Edits to a helical minibinder against an S1 motif domain-containing protein

The target is an S1 motif domain-containing protein from an Acidobacteriota bacterium. The binding site spans several strands, neighbouring loops and a short stretch of helix, and mixes charged side chains with small nonpolar patches. The binder is an 89-residue helical protein that meets it with its first and third helices.

Target sequence: MEWKKVKFMQDRVGEDFDGLIVSVTKFGLFVELTDLFVEGLVPLGTLTDDRYTYHENTRQIIGQRSRKTYSLGQRVRVIVDRIDPVEKKIQFALLEEEERSTLRAKKKK

Starting binder sequence: MSEEEEKEYRKEAREALERLLEYSYLYIAKIASKAGDKEALKELDEIMRKFMKEMDKAPDSDIRKKNRLFYKSFRKFRKIKKKIRKKAQ

All structures and outcomes here are model predictions rather than measurements, and real binding may differ.

In the starting complex, binder helix 1 runs from the target's Thr48–Arg51 loop, past Ile79, Asp81 and Ala93, to Val13 and Glu15. Binder helix 3 lays aromatic rings against target Leu95 and brings basic side chains to target Glu15 and Asp16. Edits always refer to the binder. Each variant is built on and compared with the reference, the best design so far, which is initially the starting binder.

1. L17N + K81E — predicted call: far worse. The model cannot place this variant on the target with confidence. In the reference, binder Leu17 rests against target Thr48, and binder Lys81 forms a salt bridge with target Asp16. Asparagine makes the first contact polar and glutamate sets one acid against another, so either edit could be responsible.

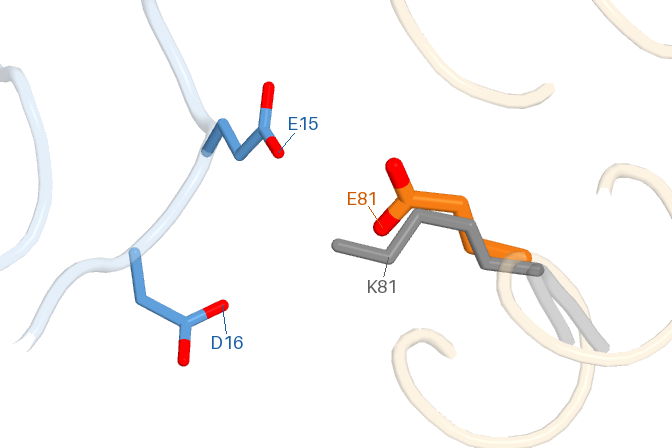
K81E overlaid on the reference pose near target Glu15 and Asp16, with the old side chain gray, the new one orange and target residues blue. Here and below, any dashes link polar atoms that lie close in one sampled model; a bond that most other predictions lack is treated as absent in the text.

2. The predicted affinity conferred by E12R + A13H + S24A trails that of the reference. In helix 1, binder Arg12 gains a hydrogen bond to the backbone of target Gly45. Binder His13 hydrogen-bonds to target Thr48 and extends the alanine's contact to Asp49, while position 24 still only grazes the target. However, binder Glu6 and Tyr9 lose target Arg51, and binder Leu17 loses Thr48. These losses may outweigh the gains, but no single edit can be blamed.

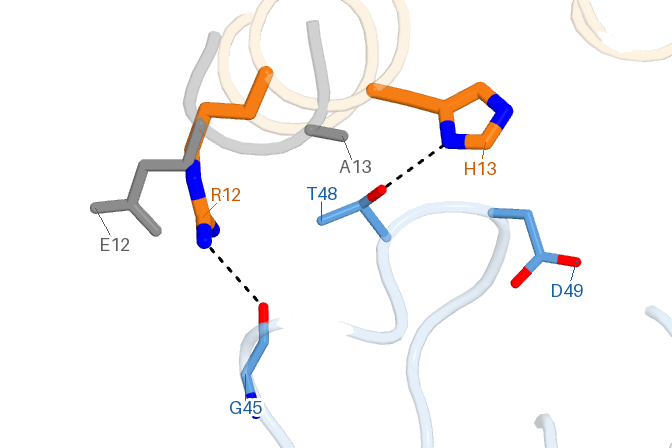
A13H and E12R with target Gly45, Thr48 and Asp49.

3. If the binder is given R19V + L20M + R78K, it is expected to bind the target far worse. No reliable complex emerges. In the reference, binder Arg19 pairs with target Asp81, binder Leu20 lies against target Ile79, Asp81 and Ala93, and binder Arg78 pairs with target Asp16. Valine removes a charge, whereas the other edits are conservative, but their effects cannot be separated.

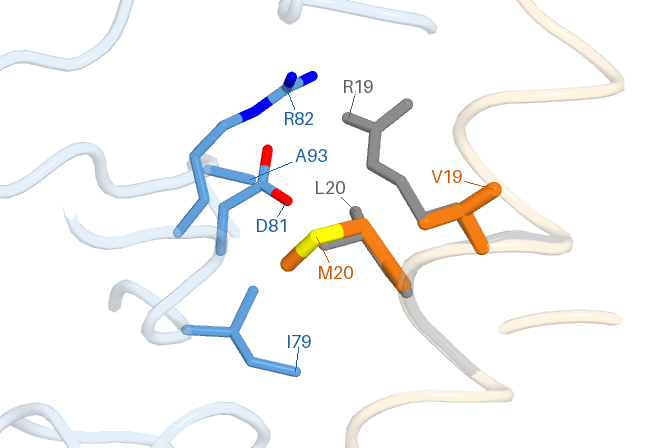
L20M and R19V overlaid on the reference pose, with target Ile79, Asp81, Arg82 and Ala93.

4. Predicted affinity for the target after Y23L + I63M: improved. Binder Leu23, in helix 1, keeps the tyrosine's contact with target Asp81 but gives up Val13. Binder Met63, in helix 3, loses the isoleucine's faint contact with target Thr48. The salt bridge from binder Glu6 to target Arg51 also disappears, as does the hydrogen bond from binder Asn67 to the Thr48 backbone. These losses do not explain the gain. Both edits are carried into the new reference.

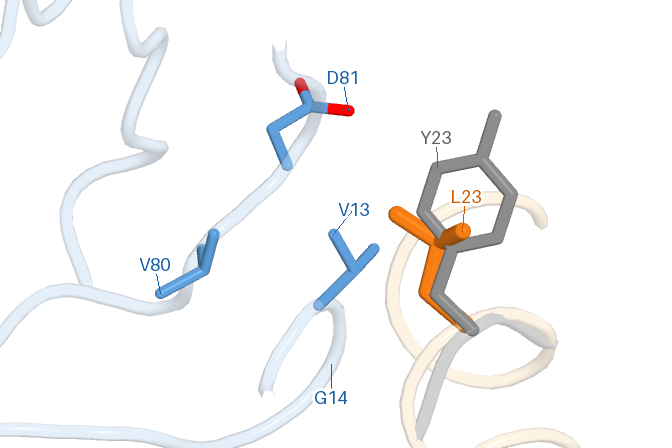
Y23L with target Val13, Gly14, Val80 and Asp81.

5. A16K — predicted call: no real difference. Binder Ala16, in helix 1, only brushes target Thr48, whereas the longer lysine lies against it. The added contact brings no charge pairing and apparently contributes little, so alanine stays.

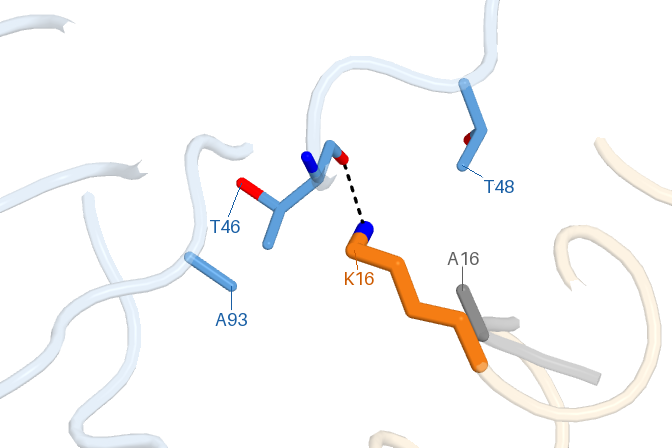
A16K with target Thr46, Thr48 and Ala93.

6. The predicted affinity conferred by R19M + L23Q + K81S falls far below that of the reference. The binder's placement becomes uncertain. The edits remove the charges with which binder Arg19 and Lys81 pair with target Asp81 and Asp16, and make the side chain at binder position 23 polar. Losing salt bridges on both helices is a plausible cause, although glutamine may contribute.

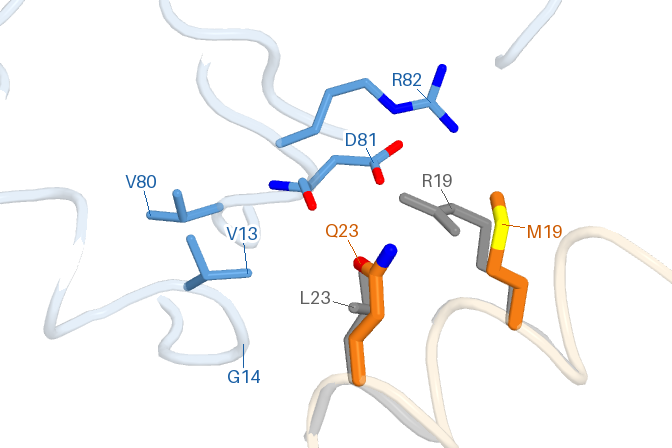
L23Q and R19M overlaid on the reference pose, with target Val13, Asp81 and Arg82.

7. If the binder is given M1A, it will likely bind the target about as well as before. Binder Met1, in the terminal loop, leans on target Arg51, and alanine makes no lasting contact. This peripheral interaction appears dispensable, and the reference is unchanged.

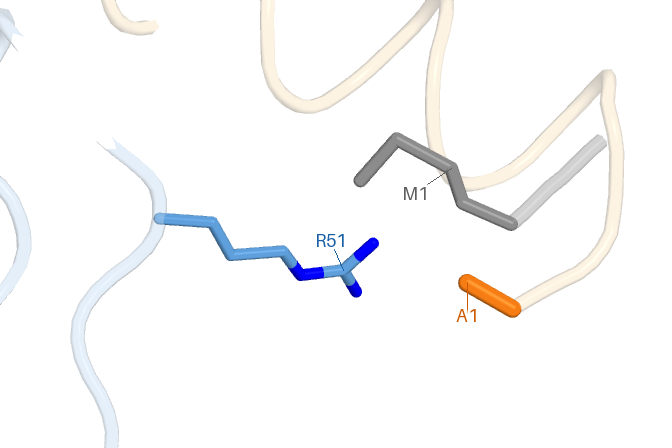
M1A with target Arg51.

8. Predicted affinity for the target after E5S + R78F: greatly reduced. Binder position 5 stays off the target with either residue. In helix 3, phenylalanine loses binder Arg78's salt bridge to target Asp16 and finds no replacement contact. Relief from the nearby positive charge of target Arg77 and a restored bridge from binder Glu6 to target Arg51 do not compensate. Position 78 is the likelier cause, though it is not isolated here.

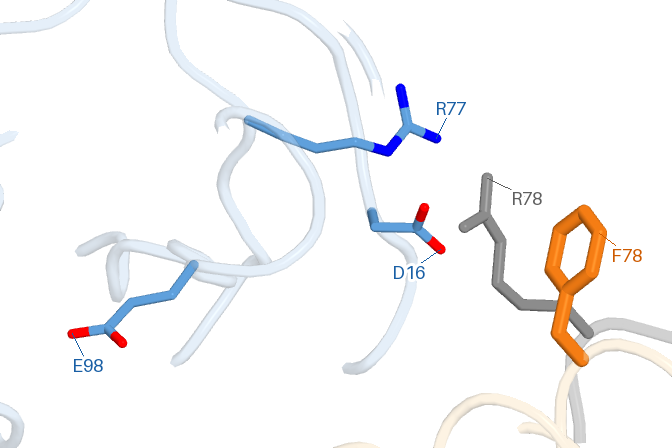
R78F with target Asp16, Arg77 and Glu98.

9. L20P — predicted call: worse. Binder Leu20 covers target Ile79 and Ala93, while proline reaches only Ala93. Proline also lacks the backbone NH that a helix needs, and contacts shift along helix 1. Binder Glu15 gains a salt bridge to target Arg82 and binder Ala16 settles against target Thr46 and Thr48, but binder Met1 and Tyr9 lose target Arg51 and Asp50, respectively. Reduced nonpolar contact and helix strain probably both matter.

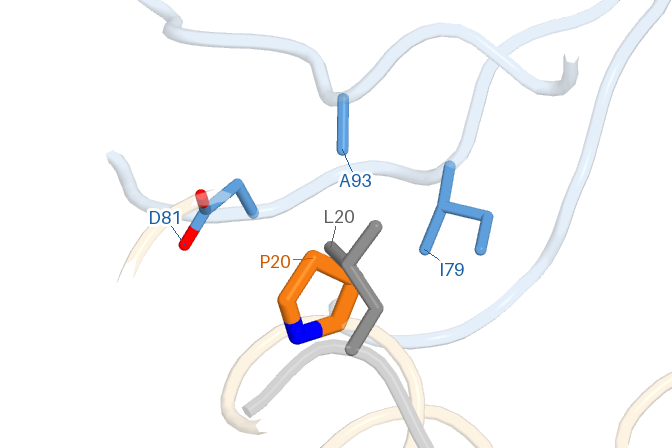
L20P with target Ile79, Asp81 and Ala93.

10. The modelled affinity conferred by M1Y + L23F trails that of the reference. Binder Tyr1 only skims target Arg51 and Gln64, where methionine rested on Arg51. Binder Phe23 keeps target Asp81 and regains Val13, as with the original tyrosine. Binder Glu6 recovers its bridge to target Arg51, while binder Tyr9 loses packing against target Asp50. Together with variant 4, this suggests that leucine suits position 23 better than a ring, although neither comparison isolates it.

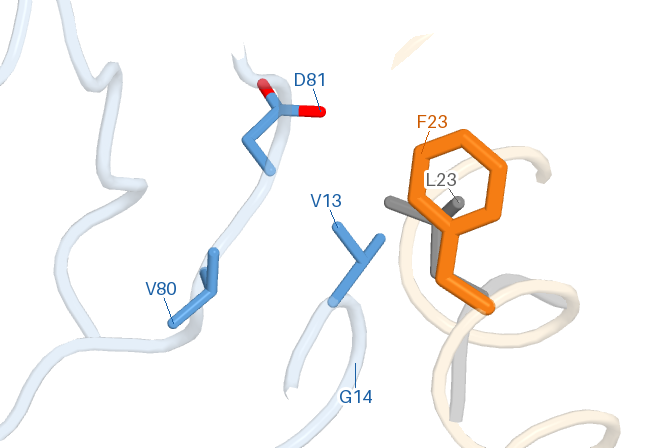
L23F with target Val13, Gly14, Val80 and Asp81.

11. If the binder is given R19E, it is expected to bind the target far worse. This edit alone leaves the model without a trustworthy arrangement of the two proteins. Binder Arg19 pairs with target Asp81 despite lying near target Arg82. Glutamate could in principle pair with Arg82, but the result suggests that complementing Asp81 matters more.

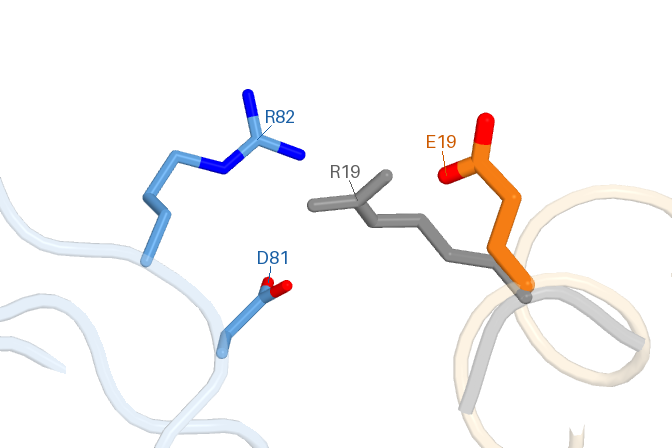
R19E with target Asp81 and Arg82.

12. Predicted affinity for the target after R19F: greatly reduced. Again the binder cannot be docked with confidence. Phenylalanine removes the bridge to target Asp81 without adding a negative charge, so repulsion alone is unlikely to explain the results at binder position 19. Loss of arginine's charge and reach fits the valine, methionine, glutamate and phenylalanine variants alike.

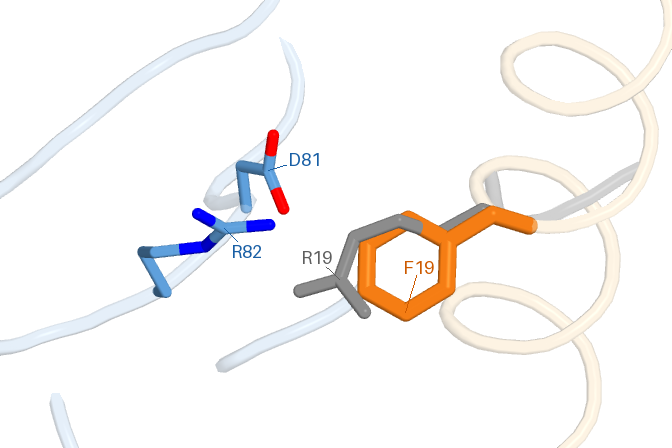
R19F overlaid on the reference pose, with target Asp81 and Arg82.

13. R78V — predicted call: worse. Valine gives up binder Arg78's bridge to target Asp16 and does not engage the target. A new salt bridge from binder Arg75 to target Glu98 may soften the loss. This single edit supports a role for arginine at position 78, as variant 8 suggested. Lysine was tried there only alongside a loss of Arg19, so its suitability is unresolved.

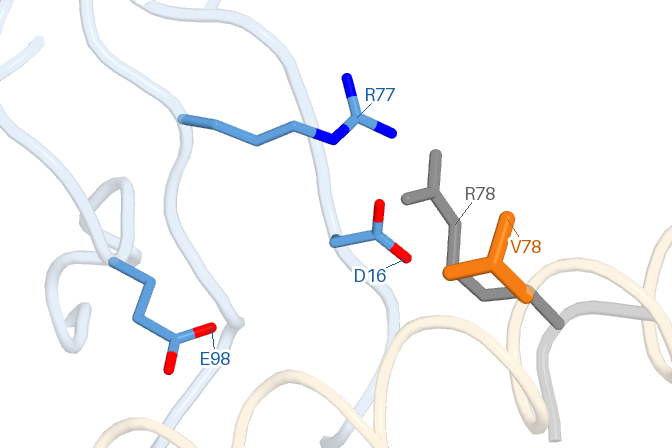
R78V with target Asp16, Arg77 and Glu98.

14. The predicted affinity conferred by M1R + Y27F roughly equals that of the reference. Binder Arg1 keeps methionine's contact with target Arg51, though it brings positive charges together. Binder Phe27, in helix 1, loses the tyrosine's hydrogen bond to target Glu15 but still covers target Arg12, Gly14 and Glu15. Unless the edits offset each other, the ring seems to matter more than its hydroxyl. Neither edit is kept.

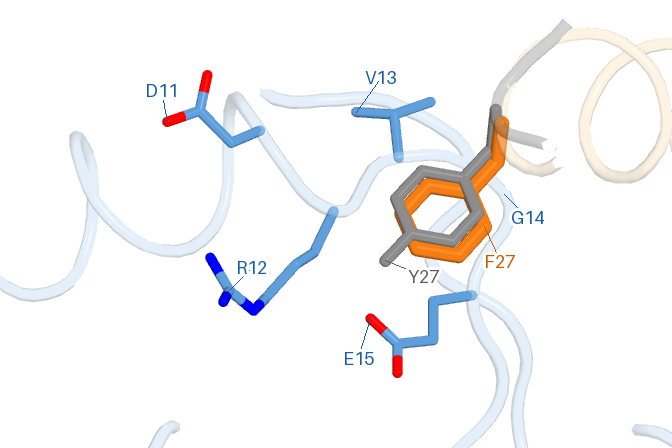
Y27F with target Asp11, Arg12, Val13, Gly14 and Glu15.

15. If the binder is given A13H, it will likely bind the target better. Binder Ala13 simply touches target Thr48. Histidine lies against Thr48 and Asp49, hydrogen-bonds to Thr48 and engages the backbone of both, so its polar ring appears well suited to this loop. Binder Glu6 gains a bridge to target Arg65 and binder Tyr9 reaches Thr48, although binder Arg10 approaches Arg65 and binder Leu20 loses target Ile79. The setback in variant 2 may therefore reflect its other edits or its different background. A13H joins the reference.

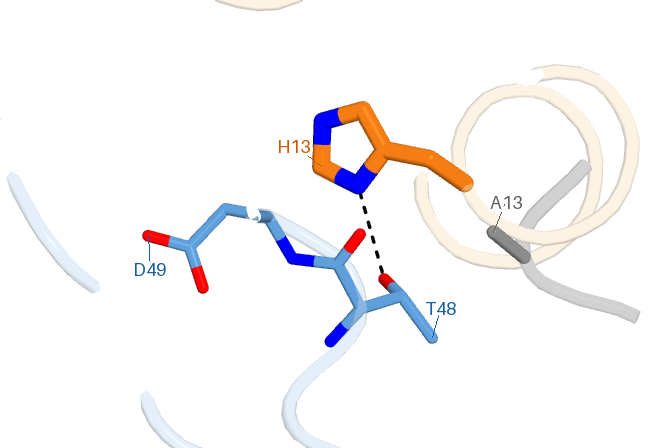
A13H with target Thr48 and Asp49.

16. Predicted affinity for the target after E6L + Y9M + K81R: improved. Binder Leu6 trades the salt bridge with target Arg65 for packing against it, and binder Met1 also reaches Arg65. Binder Met9 touches only target Asp50, giving up the tyrosine's contacts with Thr48 and Arg51 and its hydrogen bonds to the loop backbone. Binder His13 loses its bond to the Thr48 backbone. Binder Arg81 retains lysine's bridge to target Asp16, now near target Arg77. Nonpolar contact or arginine's broader charged group may help, but the contacts give no clear explanation. All three edits are carried forward, with no individual credit.

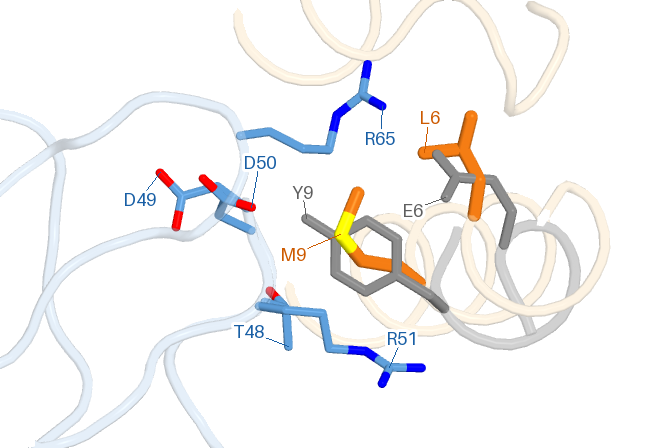
Y9M and E6L with target Thr48, Asp49, Asp50, Arg51 and Arg65.

17. S24A — predicted call: no real difference. Serine and alanine at this helix 1 position both make only glancing contact with target Gly14 and Ile79. The hydroxyl seems to add little, and serine stays.

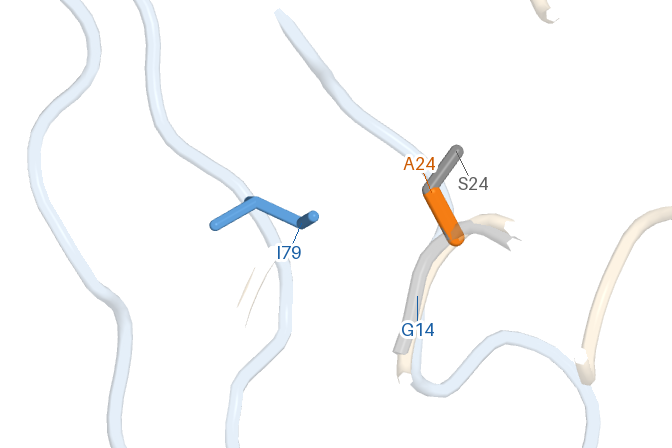
S24A with target Gly14 and Ile79.

18. The computed affinity conferred by M52E approximately matches that of the reference. Binder position 52 lies in helix 2, where neither methionine nor glutamate engages the target, which probably explains why the new charge is tolerated. The edit is not adopted.

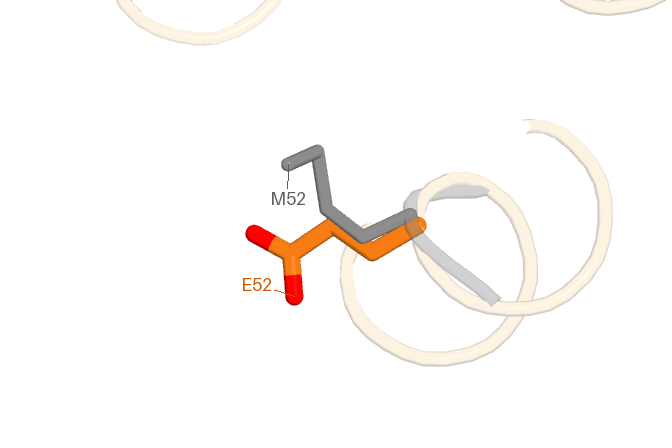
M52E, with no target residue close enough to be drawn.

19. If the binder is given K30R + I31L, it will likely bind the target much as before. In helix 1, binder Lys30 hydrogen-bonds to the backbone of target Asp11, whereas arginine only grazes Asp11 and Val13. Position 31 stays clear of the target with either residue. The hydrogen bond at this edge of the site appears to count for little, and the reference stands.

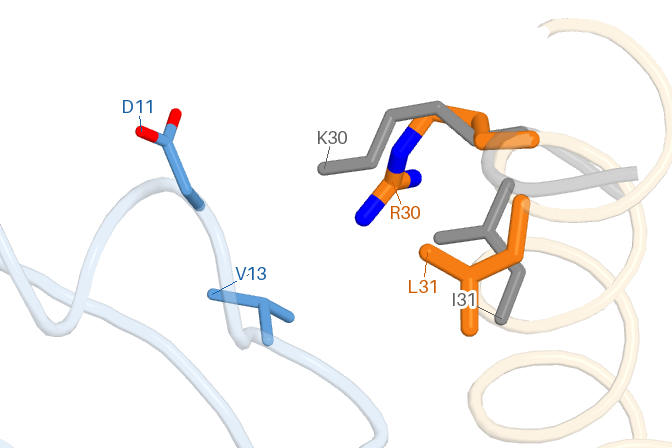
K30R and I31L with target Asp11 and Val13.

The best design overall is variant 16, which carries E6L + Y9M + A13H + Y23L + I63M + K81R and is predicted to bind far better than the starting binder. Its interface is modelled with confidence, and binder Met63 now rests against target Asp49.

Final binder sequence: MSEEELKEMRKEHREALERLLELSYLYIAKIASKAGDKEALKELDEIMRKFMKEMDKAPDSDMRKKNRLFYKSFRKFRKIRKKIRKKAQ

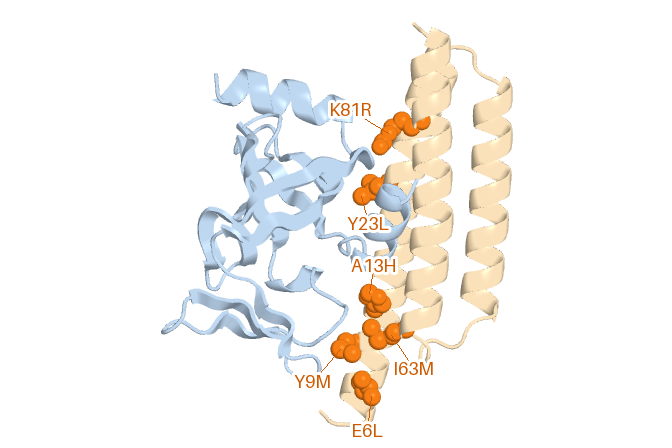
The whole final complex, with the target pale blue, the binder pale orange and side chains that differ from the start as orange spheres.

The predictions favor long basic side chains facing the target's acidic strand residues. Binder Arg19, near target Asp81, and Arg78, near target Asp16, have the clearest support from single edits, although neither salt bridge persists in the final model. That model instead pairs binder Arg81 with target Asp16 and binder Arg85 with target Glu15. Among these charges, the predictions favor histidine at binder position 13 for hydrogen bonding to target Thr48, leucine at 20 over target Ala93, and, less certainly, leucine at 23 against target Asp81. An aromatic ring at binder position 27 covers target Arg12, Gly14 and Glu15. Binder Phe70, Tyr71 and Phe74 cover target Leu95 and Glu96, though they were never varied.

Nonpolar residues at binder positions 6 and 9, beside target Arg65 and Asp50, are favored only as a group with Arg81. Positions 1, 16, 24, 30, 31 and 52 appear tolerant of modest change. The predictions argue against acidic or uncharged replacements for Arg19, nonpolar replacements for Arg78 and proline at position 20. On evidence from combined edits alone, they also discourage removing the positive charge at position 81.